# Fitting a minibinder to a Flammeovirga HPt domain

The site on this HPt domain-containing protein from Flammeovirga mixes greasy helical surface with acidic, basic and amide side chains. A binder has to cover the hydrocarbon without stranding those polar groups away from water.

Target sequence: METNYLKTYRTIPLIKQNVWIKIKNFVREEQLGKLLHTFEDDLNELISKAKFSVQTKKKEELDSCLHTLKGIAGTIGASRLQIMAKEAESLDINTINENHFIEKIEKCGIDSLREMTKL

Starting 68-residue minibinder: VSRRRRRRRRRRYTRFQNLLRAEIYRLLLRLFGGLGEGPSEEEAAEEVEEMSEEEDEILDDIIPFLLS

Backbone model:
Amino acid sequence: METNYLKTYRTIPLIKQNVWIKIKNFVREEQLGKLLHTFEDDLNELISKAKFSVQTKKKEELDSCLHTLKGIAGTIGASRLQIMAKEAESLDINTINENHFIEKIEKCGIDSLREMTKL
Amino acid sequence: VSRRRRRRRRRRYTRFQNLLRAEIYRLLLRLFGGLGEGPSEEEAAEEVEEMSEEEDEILDDIIPFLLS
Repeated sequence: METNYLKTYRTIPLIKQNVWIKIKNFVREEQLGKLLHTFEDDLNELISKAKFSVQTKKKEELDSCLHTLKGIAGTIGASRLQIMAKEAESLDINTINENHFIEKIEKCGIDSLREMTKL
Repeated sequence: VSRRRRRRRRRRYTRFQNLLRAEIYRLLLRLFGGLGEGPSEEEAAEEVEEMSEEEDEILDDIIPFLLS
């Protein structure tokens, strides 16, 4: 029987629009695509490392990935992703593994990227 | 390998963070740097990479303030 972590994040917006609007105003238009691409690359690398840390049961290494993910998500205005990363830091590694929490974070990151390209 | 290079590698920023930091740095220099052209994209990235610990802290405080 799986341990069920039932918290929902639907009430937290994917993107804080005021933050994203300011990024679009401060970063030159020709650099916005590159900025999103570097965020996507960082996200994919952090997710891969986090998955490996869960598989190898190395919570300290997982927390390092989650801390960095929380930071870049907060900076770009990906508020739901930021909150999920923050909360994962307080969960033990077995709870994260049993609930596929890193995979949920990964999906949230994909959704956040899609939302940013629409705005 | 110089000791300066090892210290800078200990302060690791992601690629996203470096790009954003370079863009904000260029903006700040245009606003407060007087006449003339600011650094190119590549020059700004190099200057951000070479920043001291104190300069890193200042820039890292400025960015969330600007985006809040």

All structures and effects on binding here come from prediction, not from bench experiments. Each variant makes its swaps in the binder, starting from the best design so far.

## 1. L19F+L20F+E47R

The L19F+L20F+E47R variant is predicted to engage the target more strongly than the starting design, and is carried forward. In the binder's first helix, both leucines touch target L35, and L19 also meets target K34. F19 adds target Q31 and T38, while F20 adds target I23, V27 and T75. The broader rings plausibly cover more surface. Position 47 has no steady contact either way.

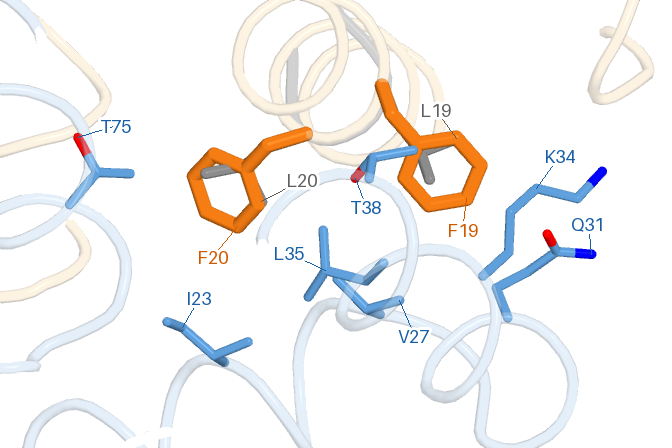
L19F and L20F by target I23, Q31, L35 and T75, with old side chains gray, new ones orange and target residues blue. The close-ups each come from a single predicted structure, whose polar contacts are dashed; a bond that most other predictions lack is treated as absent in the text.

## 2. R11A+R15P+Q17S

Carrying R11A+R15P+Q17S, the modelled complex appears far less stable than the best design so far, with no reliable placement. Proline lacks the backbone NH that binder R15 can offer target D42, and serine shortens binder Q17, which rests on target I72. Binder R11 has no steady contact to lose.

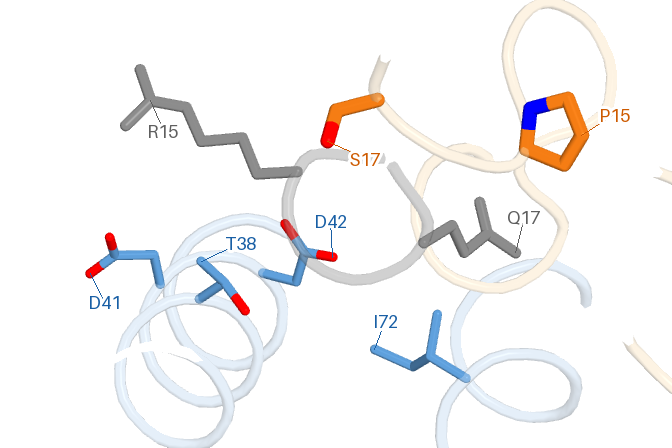
R15P and Q17S laid onto the earlier pose, near target D42 and I72.

## 3. T14R+R15N+R26E

With T14R+R15N+R26E installed, the design is expected to be a far inferior binder, and its position becomes uncertain. Charge alone would favor both an arginine near target D42 and a glutamate near target R28. Losing the compact hydrogen bond from binder T14 to target D42 may outweigh that.

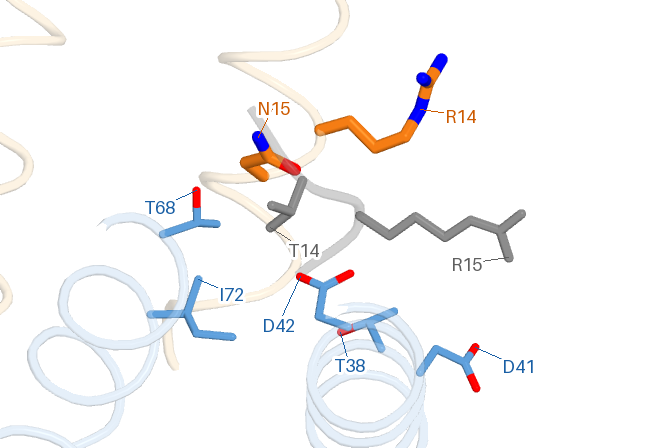
R15N and T14R laid onto the earlier pose, near target T38 and D42.

## 4. T14Y+F16L+F19W

T14Y+F16L+F19W is dropped: predicted binding is far worse, with no dependable docking. Binder F16 sits among target L35, T38, F39, I72, T75 and I76, a pocket that leucine probably underfills. Bulkier rings at binder positions 14 and 19 could also interfere.

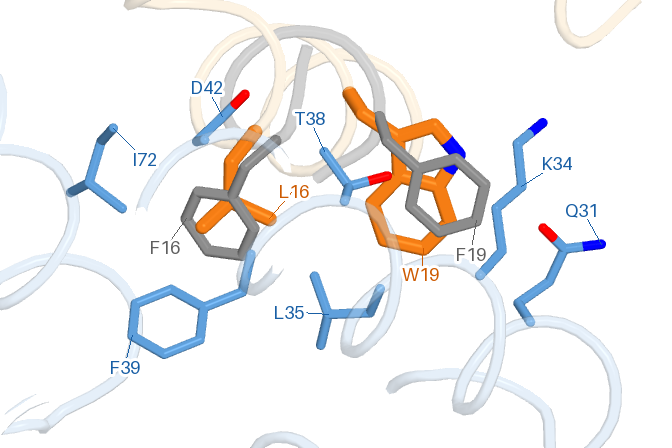
F16L and F19W near target K34, L35, F39 and I72.

## 5. R15K+F19W+E23P

R15K+F19W+E23P against the best design so far: a large predicted advantage to the existing design. The variant finds no convincing orientation. Proline replaces binder E23, which lies against target V27 and Q31, and likely distorts the middle of the first helix. Lysine preserves the charge at 15, while the tryptophan's effect remains unclear.

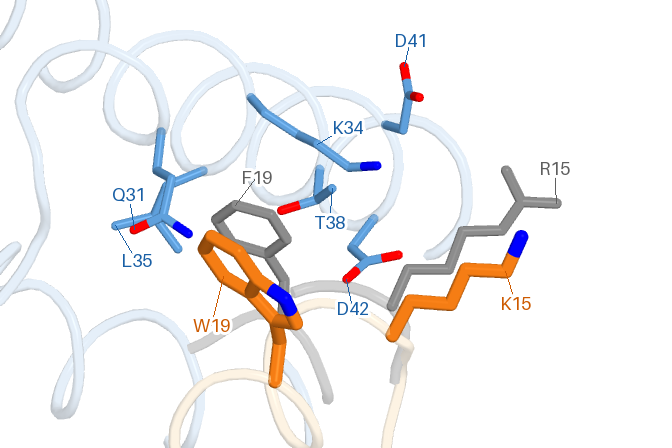
F19W and R15K near target K34, T38 and D42.

## 6. R15P+I24M+L27A

The R15P+I24M+L27A variant is computed to engage the target more strongly and becomes the best design so far. P15 gives up a backbone hydrogen bond and only grazes target D42, but proline often suits the start of a helix. Evidently variant 2 does not rule it out.

Binder M24 and A27 both keep contact with target F26. Binder R30 gains a hydrogen bond to that residue's backbone, and binder E23 gains one to target Q31. A flexible methionine and a small alanine may let the helix settle differently.

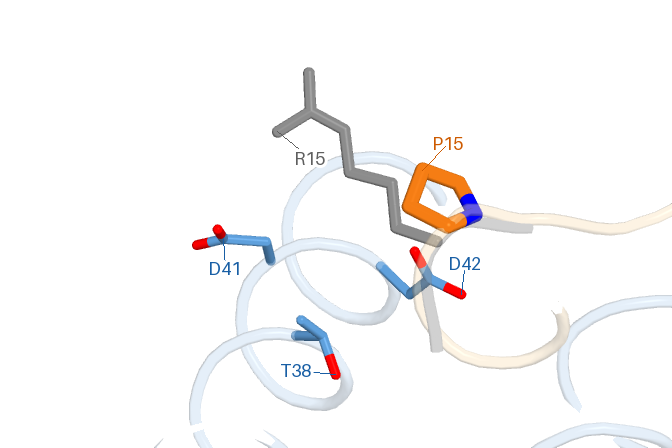
R15P near target T38, D41 and D42.

## 7. P15A+F16W+F19L

Carrying P15A+F16W+F19L, the complex is predicted to be less stable than the best design so far. Binder W16 keeps the pocket contacts and adds a hydrogen bond to the backbone of target L35, while A15 makes only slight contact. Binder L19 trades target Q31 for T38, and binder E41 loses its hydrogen bond to target Q31. Weaker contact around that glutamine may be the cost.

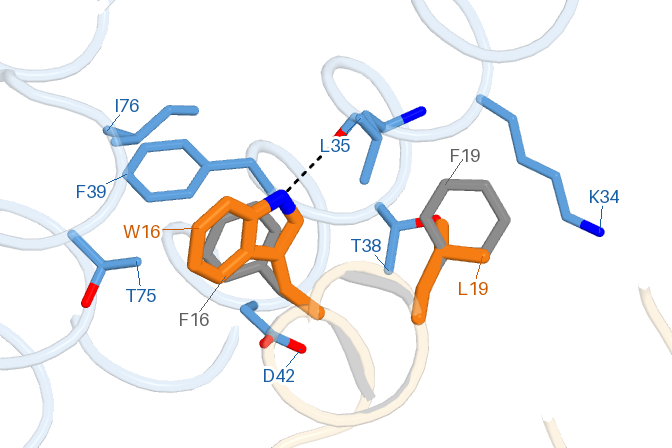
F16W and F19L near target K34, L35, F39 and I76.

## 8. Y13R+F19Y+E41D

With Y13R+F19Y+E41D installed, the prediction is a far inferior binder. In the binder's second helix, the shorter D41 keeps its hydrogen bond to target Q31 but loses the salt bridge to target K34, suggesting that reach matters. Binder Y19 no longer touches target Q31, and binder E23 loses its hydrogen bond there. Position 13 stays without steady contact.

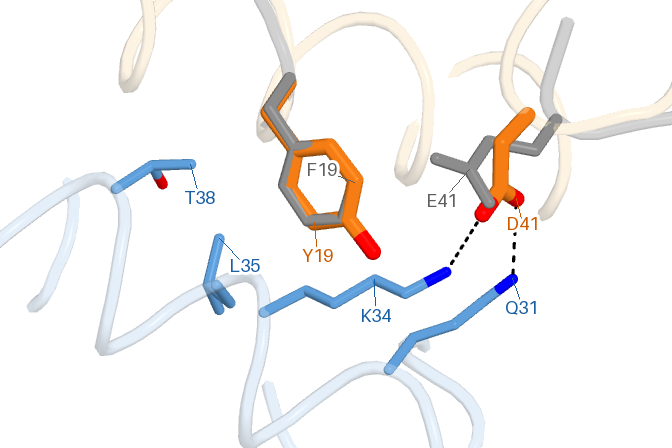
F19Y and E41D near target Q31, K34 and L35.

## 9. P15E+E23A+L67F

P15E+E23A+L67F is set aside, as predicted binding is worse. Binder A23 loses target Q31 and only brushes target V27, while E15 brings an acid near target D42. In the third helix, binder F67 gains target V19 but leaves target F26. Binder R30 also loses its bond to the target F26 backbone, so this edge seems to loosen.

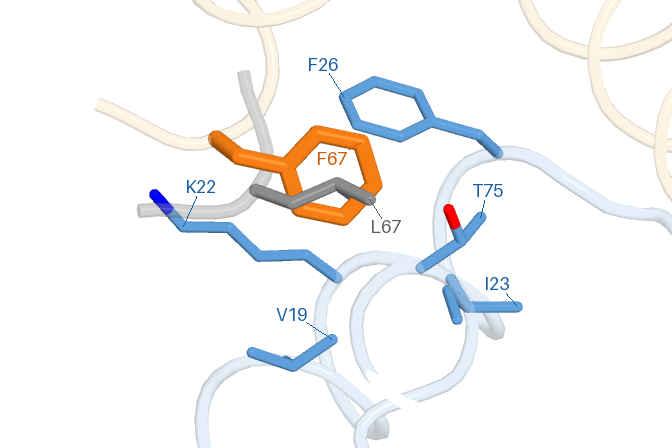
L67F near target V19, K22, I23 and F26.

## 10. F16S+F20I+M24A

F16S+F20I+M24A compared with the best design so far: the prediction heavily favors the existing design and cannot place the variant reliably. All the swaps shrink side chains on the binding face. Serine likely leaves the target F39 pocket empty, isoleucine offers less surface to target I23, L35 and T75, and alanine less to target F26.

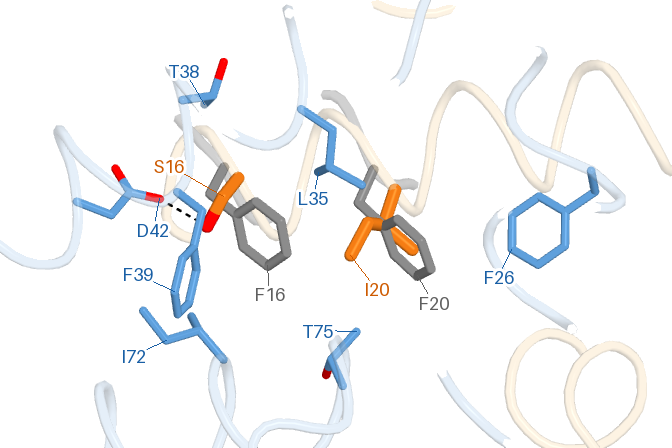
F16S and F20I near target L35, F39, I72 and T75.

## 11. F16I+L67K+S68M

The F16I+L67K+S68M variant is predicted to engage the target far less strongly, without a settled arrangement. Isoleucine is greasy but lacks the flat ring that fills the pocket. Lysine puts positive charge where binder L67 rests on target K22, I23 and F26. Binder S68 bonds to target K22 through backbone, which methionine could in principle preserve.

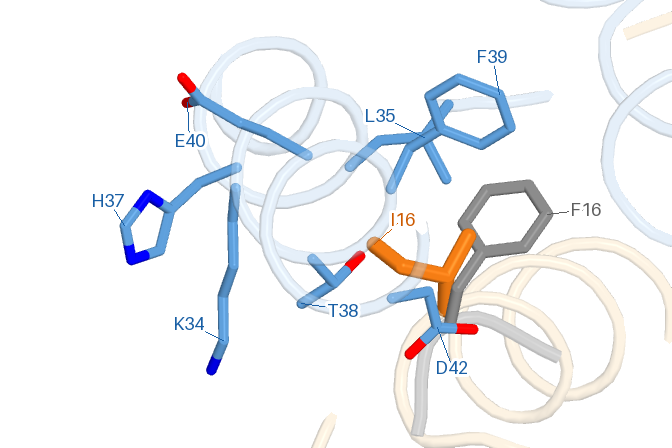
F16I laid onto the earlier pose, near target L35, T38 and F39.

## 12. L31F+G36P+E49D

Carrying L31F+G36P+E49D, the modelled complex appears more stable, and this becomes the best design so far. Binder F31 takes over the leucine's contact with target F26, possibly adding favorable ring-to-ring packing. Binder P36 lightly touches target R28 and may stiffen its own loop. Position 49 has no steady contact. With so little change, the contacts do not settle the cause.

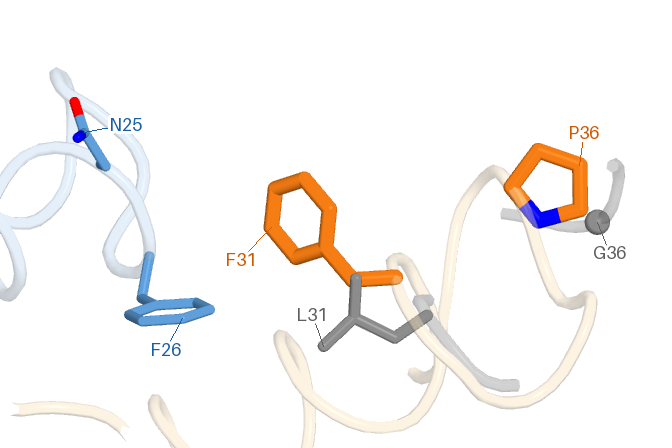
L31F and G36P, with target N25 and F26.

## 13. T14K+F16K+E41Y

With T14K+F16K+E41Y installed, the design is expected to bind far more poorly, and its docking is uncertain. Lysine at 16 would bury a charge in the hydrophobic pocket. The other swaps remove the threonine that bonds to target D42 and the acid that pairs with target K34.

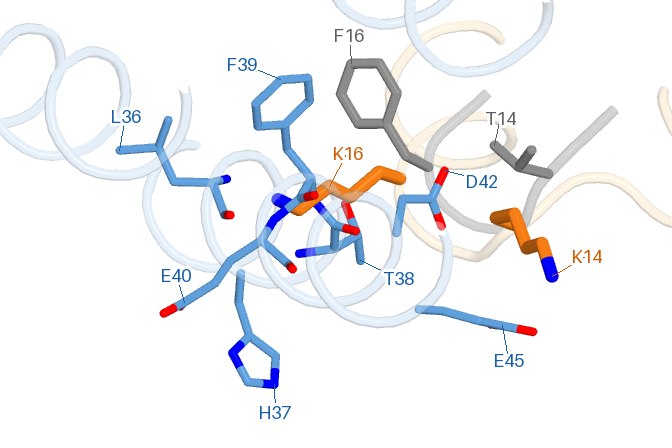
F16K and T14K laid onto the earlier pose, near target F39, D42 and E45.

## 14. M24A+E41Q+L66Y

M24A+E41Q+L66Y is dropped, with far worse predicted binding. Binder A24 only skims target F26 and Y66 leaves it, while binder L67 slips off target K22 and I23. Neutral binder Q41 touches target Q31 but loses both the hydrogen bond there and the salt bridge to target K34. Packing and polar losses probably add up.

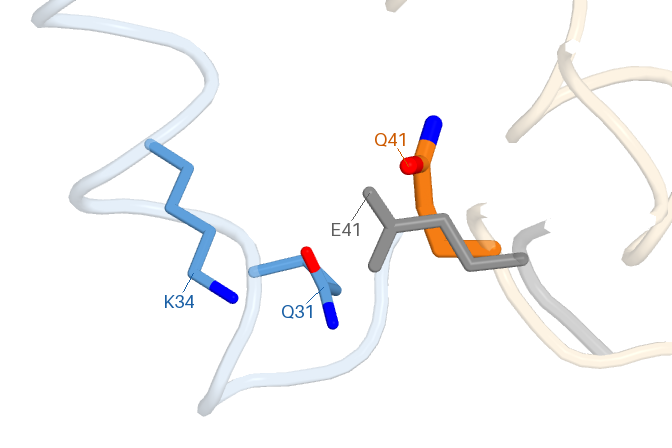
E41Q near target Q31 and K34.

## 15. F16V+E23D+E37I

F16V+E23D+E37I against the best design so far: a large computed advantage to the existing design, with no trustworthy fit for the variant. Valine is probably too small for the pocket, and aspartate may fall short of target Q31. Binder E37, which has a backbone hydrogen bond to target R28, becomes a hydrophobic residue beside that charge.

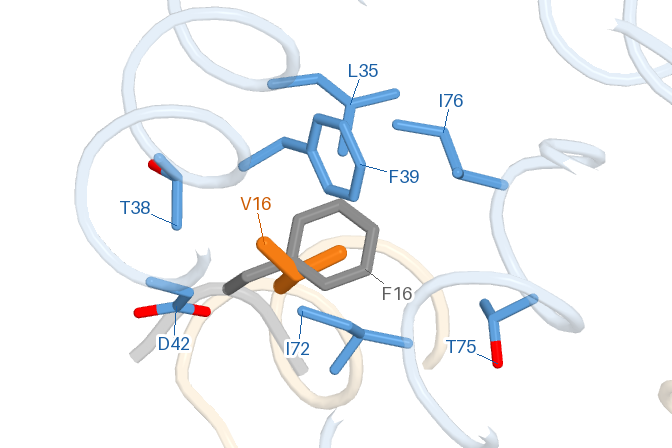
F16V near target L35, F39, I72 and I76.

## 16. F16S+E23N+L66D

The F16S+E23N+L66D variant is predicted to engage the target far less strongly, again without a reliable placement. Serine removes the pocket-filling ring, asparagine shortens the partner of target Q31, and aspartate puts charge where binder L66 covers target F26. Any of these could contribute.

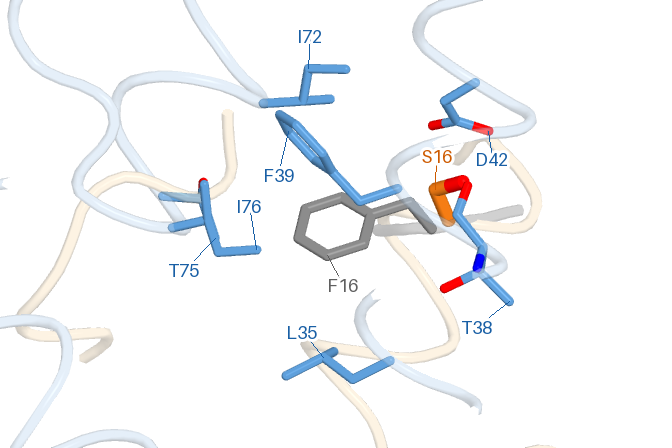
F16S laid onto the earlier pose, near target L35, F39, I72 and I76.

## What the predictions favor

Variant 12 is the overall best, combining the swaps of variants 1, 6 and 12. It is predicted to bind far better than the start, with a confidently modelled interface.

Final sequence: VSRRRRRRRRRRYTPFQNFFRAEMYRALLRFFGGLPEGPSEEEAAERVDEMSEEEDEILDDIIPFLLS

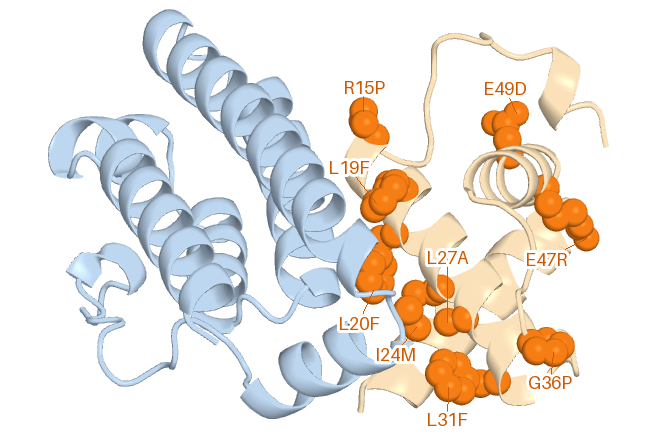
The final complex, with the target pale blue, the binder pale orange and side chains that differ from the start as orange spheres.

No swap is tested alone, so these preferences are inferences. The predictions favor phenylalanine at binder position 16, in the pocket formed by target L35, F39, I72 and I76, flanked by binder F19 and F20. They also favor hydrophobic cover for target F26, supplied by binder M24, A27, F31, L66 and L67.

Around this core, the favored polar partners are binder T14 for target D42, binder E23 for target Q31, and binder E41, whose length and charge suit target K34 and Q31. The changes to avoid are small, aliphatic or charged residues at binder 16, proline in the middle of the first helix, shortening or neutralizing those glutamates, and putting charge on the leucines that cover target F26.